# Minibinder interface with a YdhG-like protein

The target is a YdhG-like domain-containing protein from Micrococcaceae.

Target sequence: MEKTGQSVEEHLAGVSPRKRRTDAERLLPLFTRVTGQPAEMWGTVIGFGQYHYRYASGHEGDAPAAGFAPRRAATTIYLYDGVDAHRERLERLGPHTTGVGCLYVKDLDAVDLAVLEEIVAASCAALGDAPWPVRDHARRTGPGGTPTAAR

Starting binder sequence: SPVAELRLAIKVHLNVFKIEYGDSDNPEIAKFVNDMVERRGKELKAAKTLEELEKLYKAVEYDINTKFRRRFLKQ

The two are predicted to dock like this:
């Protein structure tokens, strides 16, 4: 993923319906407080912090460490450690749905924002002490090669 | 543990891929990504050993960096 350089304010001004935009505006201070990072646009994702990854093949890239996206049908909240780790908190959250690594909320007024903050904080903590871990799970060796570092 | 760390790495790669492309305006891209992430997510839940997770990691990397890129990014 790449940072686009668009201002978050400018992006939010184009978000519809108004409920989706107002819910996004409420999430900005929540995510900033939890992550200690400024909001930045990553395409259409409002991201906080950065995760760098590298495959054994040499492919690499970046992603936001936490983020959300105001979508037409719901607000998508991304949970990098997956949703299963948050099952008990999700039971206390209020109305939502989930997908792989995603939490969907149609109405922030209907959920407990303190519980949501706990979920986001726990997800960020799962990446360890550094907000920008480099993850490299290279294969140990190919034929005749020097072993690369593995986990 | 090495199992737990590799499990987390696979989750992160699947989630990053879904975040980047899962809501694509191209329905073929969105379908490929969401179907792949769902299928590999089920395999991740079923995997128990380090060897199974290492094989799954390689399969996920191939799906993202070879199969997806060749089909949709022309690389």

All structures and binding effects described here are computed rather than measured.

## Binder helix 1 and its neighbours

Trial 1. With Ala9Lys/Asp23Phe in place, predicted binding is about the same as for the template (the best design so far, here the starting binder). Binder Ala9, in helix 1, has no consistent partner, while Asp23, in the following loop, forms a salt bridge with target Arg71. Phenylalanine cannot make that bridge, but the variant cannot be placed reliably on the target, so its contacts are unknown and the tie is doubtful. The template stays.

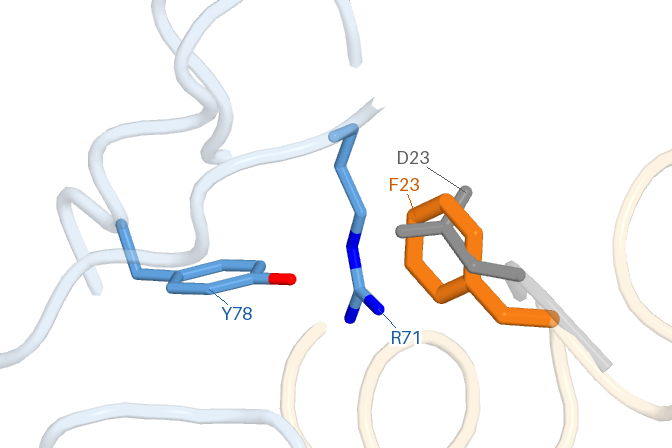
Asp23Phe beside target Arg71 and Tyr78, with the old side chain in gray, the new one in orange and target residues in blue. Dashes in these pictures mark polar contacts in a single prediction; a bond that most other predictions lack is treated as absent in the text.

Trial 2 tries Ile19Ser/Glu61Asp; binding rises sharply, per model. In helix 1, Ile19 lies against target Met1, Tyr78 and Tyr80. Serine gives up Met1, keeps both rings and adds a hydrogen bond to Tyr80. In helix 3, the shorter Asp61 preserves glutamate's contact with target Tyr55 and its hydrogen bonds to the side chain and backbone of target Ser57.

Elsewhere, binder Lys18 gains a hydrogen bond to the target's Val100 backbone, and binder Tyr57 and Ile64 reach target Ala56 and Tyr55, respectively. Smaller side chains may let both helices sit closer, though neither mutation can be credited alone. Both enter the template.

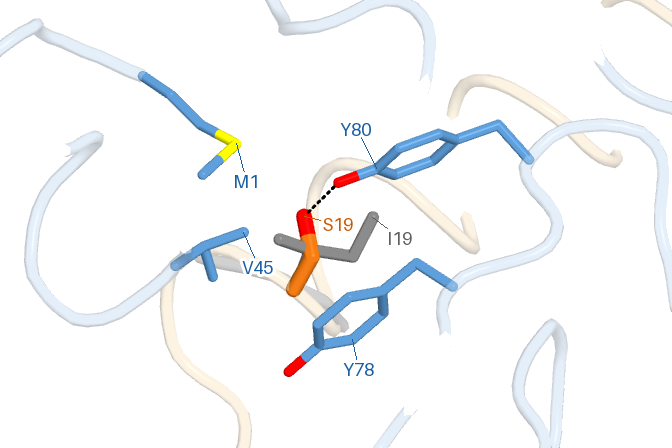
Ile19Ser among target Met1, Val45, Tyr78 and Tyr80.

Trial 3. Ala9Glu likely leaves complex formation unaffected, according to the prediction. Alanine only grazes target Pro131, and glutamate only grazes target His137, which suggests a peripheral position with room for a charge. Binder Asn65 gains a backbone hydrogen bond to target His59, while binder Lys18 loses its bond to target Tyr104. The template keeps Ala9.

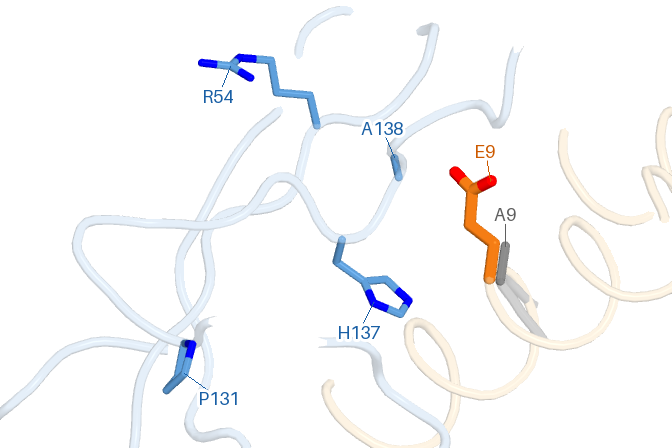
Ala9Glu near target Arg54, Pro131, His137 and Ala138.

## The target's Tyr53 and Tyr55 patch

Trial 4. The change is Val16Leu/Asn65Gly, and the binder's modelled hold on the target is much looser. Val16, in helix 1, nestles among target Met1, Tyr53, Ala63 and Tyr80; leucine loses Met1. In helix 3, glycine removes the side chain that rests on target Tyr55 and His59, leaving a backbone hydrogen bond to His59. Binder Lys18 also trades its bonds to target Val100 and Tyr104 for contact with Cys102. Leucine's shape, glycine's tendency to destabilize helices, or both could be responsible. Neither is kept.

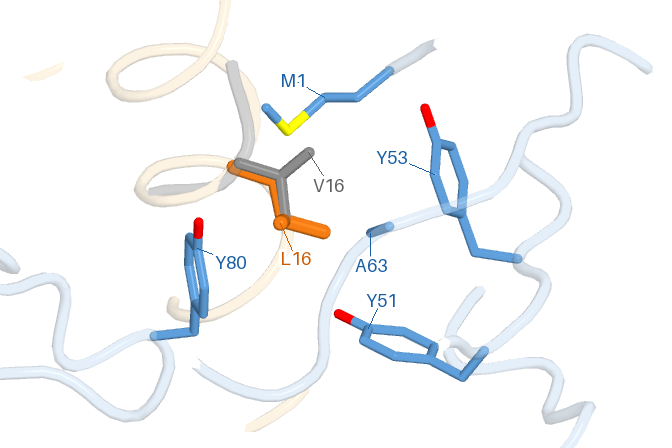
Val16Leu surrounded by target Met1, Tyr51, Tyr53, Ala63 and Tyr80.

Trial 5. Consider His13Asp, which is predicted to worsen binding greatly. From helix 1, histidine lies against target Tyr53 and Tyr55. Aspartate keeps Tyr55 and hydrogen-bonds to target His137, but loses Tyr53, and binder Asp61 also slips off Tyr55. This aromatic patch probably suits a flat ring better than a short carboxylate that is costly to strip of water. His13 stays.

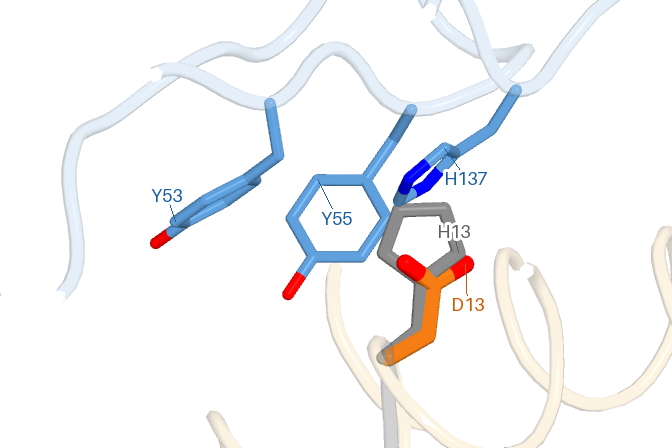
His13Asp with target Tyr53, Tyr55 and His137.

## Around target Arg71, Tyr80, Met1 and His59

Trial 6. With Asp23Glu in place, computed binding is about the same as for the template. The longer loop residue still touches target Arg71 but no longer forms the salt bridge, and binder Lys18 loses its bond to target Tyr104. The bridge therefore seems to add little, as is common where water competes for charged groups. The template is unchanged.

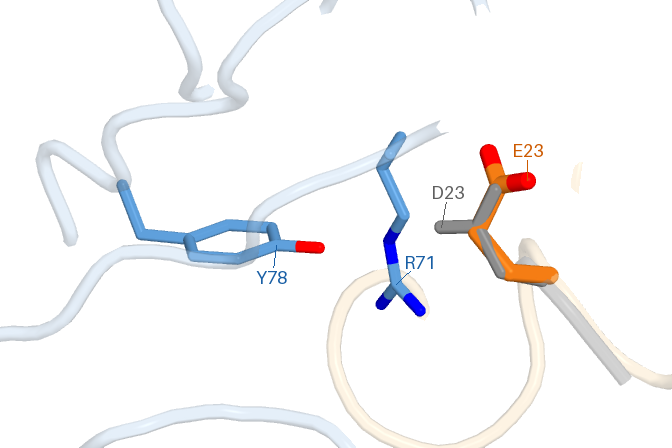
Asp23Glu next to target Arg71 and Tyr78.

Trial 7 tries Val12Asp; binding drops steeply, per model. In the template, this helix 1 valine only brushes target Tyr80 and Leu127, so its contacts alone do not explain so large a loss. The variant has no dependable bound structure. One possibility is that a charge is poorly tolerated beside these aromatic and aliphatic groups; aspartate is also a poor helix former. Val12 is retained.

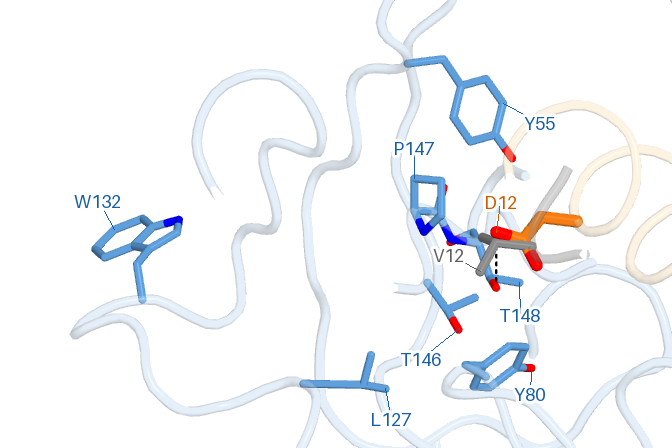
Val12Asp amid target residues including Tyr55, Tyr80, Leu127 and Trp132.

Trial 8. Glu20Lys likely disfavors complex formation, and the predicted loss is large. At this position late in helix 1, both side chains touch target Met1, and the only other difference is a new contact between binder His13 and target Trp132. The contacts do not account for the result. Charge reversal may matter, perhaps through repulsion from the target's amino terminus or Arg71. Glu20 stays.

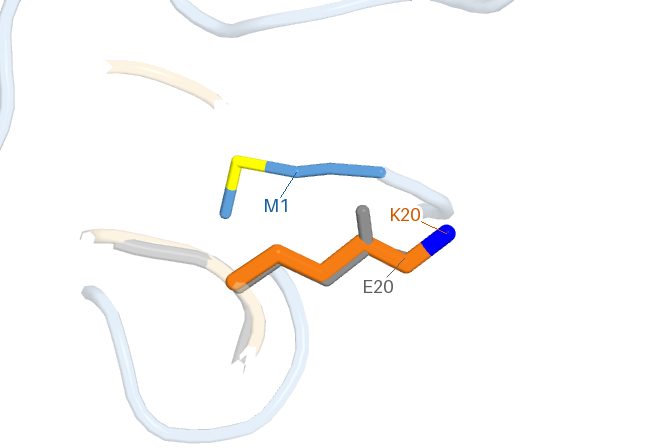
Glu20Lys alongside target Met1.

Trial 9. The change is Asn65Tyr, and the binder's computed hold is looser. Like asparagine, tyrosine meets target Tyr55 and His59. One helical turn away, however, binder Asp61 loses its contact with Tyr55 and its bond to the target's Ser57 backbone. The bulky ring may be nudging helix 3 out of position, and it is not carried forward.

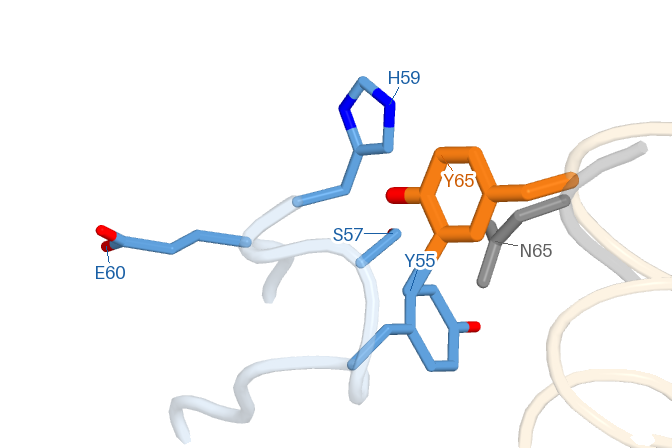
Asn65Tyr facing target Tyr55, Ser57, His59 and Glu60.

Trial 10. Consider Asn15Asp/Asp23Leu, which is expected to worsen binding severely. Asn15, in helix 1, touches target Tyr80 and Gly101 and hydrogen-bonds to the Tyr80 backbone, while Asp23 pairs with target Arg71. The variant's placement is too uncertain to read new contacts. Aspartate would bring a charge close to the target's backbone without asparagine's hydrogen-bond donor, and leucine cannot form a salt bridge. The ties in trials 1 and 6 point suspicion at position 15 without isolating it. The template keeps both original residues.

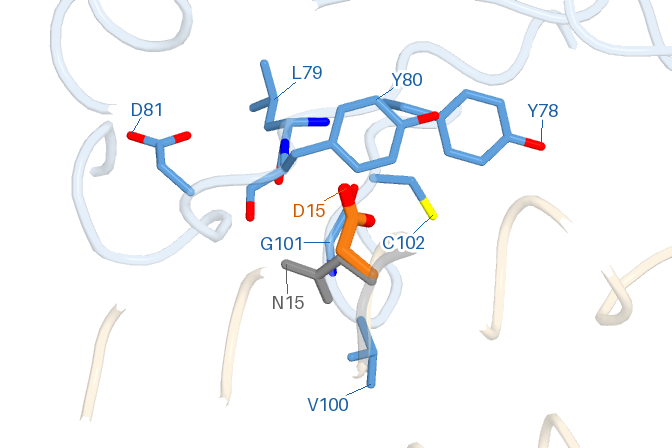
Asn15Asp, with the variant laid onto the template's pose, near target Tyr78 to Asp81 and Val100 to Cys102.

## Binder helix 1 along the target's Tyr80 loop

Trial 11. With Lys11Met in place, predicted binding is stronger than for the template. Lysine only skims target Tyr80, Asp81 and Gly82, whereas methionine settles against Asp81, Gly82 and Val100. A flexible, uncharged side chain plausibly fills the space between these target loops without the cost of burying an amine. Binder Asn15 gains a bond to the target's Gly101 backbone, binder Ser19 reaches target Met1, and binder Lys18 moves from target Val100 to Cys102. Met11 joins the template.

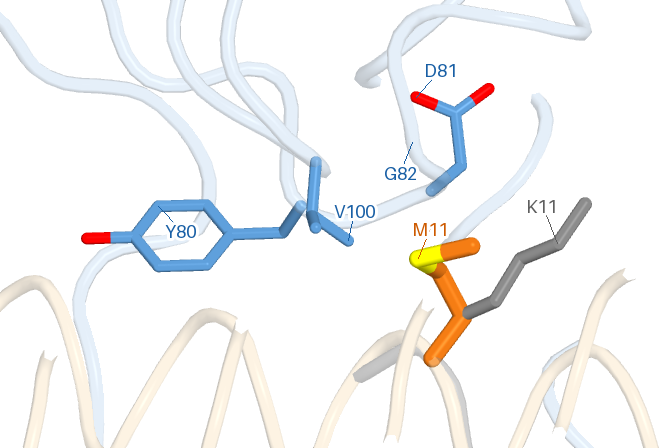
Lys11Met with target Tyr80, Asp81, Gly82 and Val100.

Trial 12 tries Leu8Gly/Glu20Ile; binding drops, per model. Leu8 leans on target Asp81, while glycine makes no lasting contact and may loosen helix 1. Ile20 touches target Met1 as glutamate does, but binder Val16 and Ser19 both lose touch with it. Either the missing leucine or the missing negative charge could contribute, and neither mutation is kept.

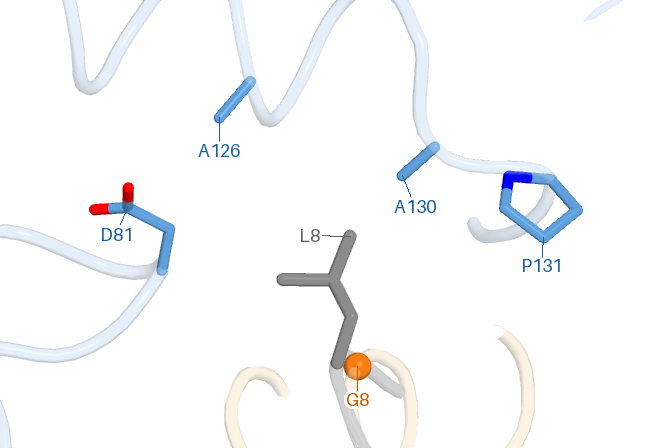
Leu8Gly near target Asp81, Ala126, Ala130 and Pro131.

Trial 13. Asn15Val likely leaves complex formation unaffected in the model. Valine forfeits asparagine's hydrogen bonds to the backbones of target Tyr80 and Gly101, yet fits against both residues. Compact nonpolar contact apparently makes up for the lost bonds. The template retains Asn15.

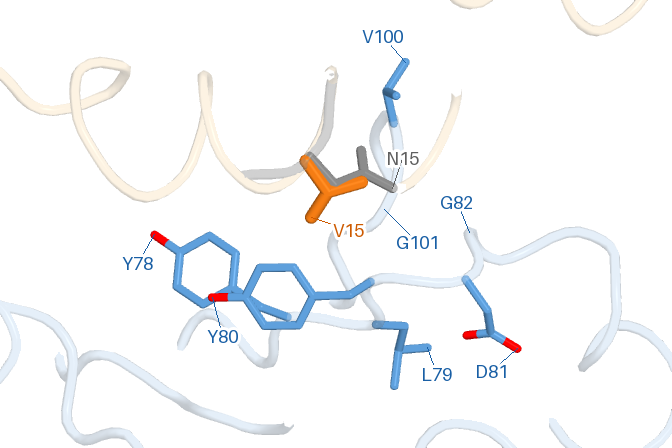
Asn15Val beside target Tyr78 to Gly82, Val100 and Gly101.

Trial 14. The change is Val12Leu, and the modelled hold is neither tighter nor looser. In the current template valine contacts target Trp132; leucine reaches target Tyr80 and Leu127 instead. Together with trial 7, this suggests that nonpolar character matters more here than the exact partner. Val12 stays.

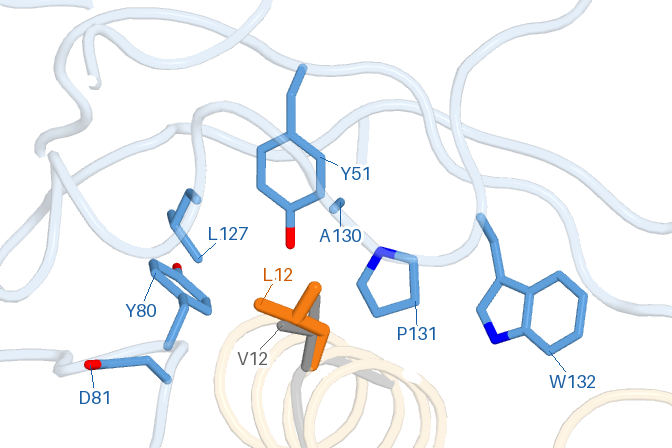
Val12Leu among target residues including Tyr51, Tyr80, Leu127 and Trp132.

Trial 15. Consider Asn15Leu, which is predicted to worsen binding greatly. Leucine touches target Tyr80, Val100 and Gly101 without asparagine's backbone bonds. Valine lacks those bonds too and is tolerated, so their loss is an unlikely full explanation. With leucine, binder Ser19 also loses both its hydrogen bond and its contact with Tyr80, suggesting that the extra bulk disturbs the next turn of the helix. The mutation is dropped.

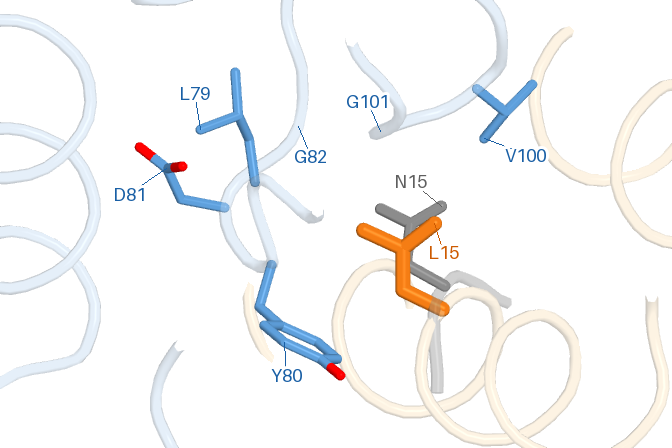
Asn15Leu next to target Leu79 to Gly82, Val100 and Gly101.

Trial 16. With Val16Ile/Asp61Glu in place, computed binding is about the same as for the template. Isoleucine, β-branched like valine, keeps target Met1, Tyr53, Ala63 and Tyr80. Glu61 maintains the hydrogen bonds to target Ser57, while binder Tyr57 replaces binder Ile64 against target Tyr55. The tie hints that Ser19 supplies most of the gain in trial 2, although the two mutations here could be offsetting each other. The template stands.

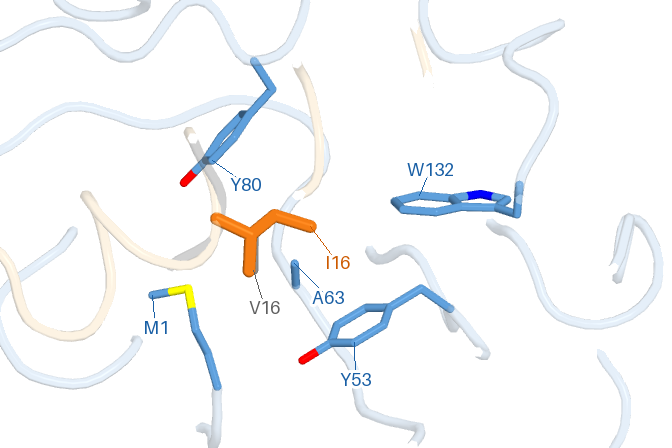
Val16Ile among target Met1, Tyr53, Ala63, Tyr80 and Trp132.

## The whole interface

The best design of the series is the template from trial 11. It carries Lys11Met/Ile19Ser/Glu61Asp, has a confidently modelled interface and is predicted to bind far better than the starting binder.

Final binder sequence: SPVAELRLAIMVHLNVFKSEYGDSDNPEIAKFVNDMVERRGKELKAAKTLEELEKLYKAVDYDINTKFRRRFLKQ

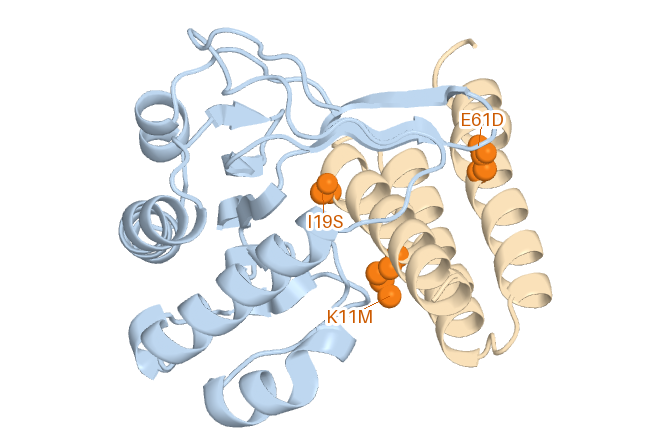
The final complex, with the target in pale blue, the binder in pale orange and side chains that differ from the start as orange spheres.

The predictions favor a binder whose helix 1 carries most of the interface. Along the target's Tyr80 and Val100 loops, they favor methionine at binder position 11, a compact neutral residue (asparagine or valine) at 15 and probably a small hydrogen-bonding serine at 19. Position 12 suits valine or leucine, and 16 suits valine or, apparently, isoleucine. Binder His13 covers target Tyr53 and Tyr55, and Glu20 is preferred beside target Met1.

Helix 3 engages the target from Tyr55 to His59. Here the favored designs have an acidic residue at binder position 61 that bonds to target Ser57, and asparagine at 65. Elsewhere in the binder, positions 9 and 23 appear more forgiving.

The predictions argue against aspartate at 12 or 13, lysine at 20, leucine at 15 and tyrosine at 65. Glycine at 8 or 65, aspartate at 15, leucine at 16 or 23 and isoleucine at 20 also warrant caution, though each appears only alongside another mutation.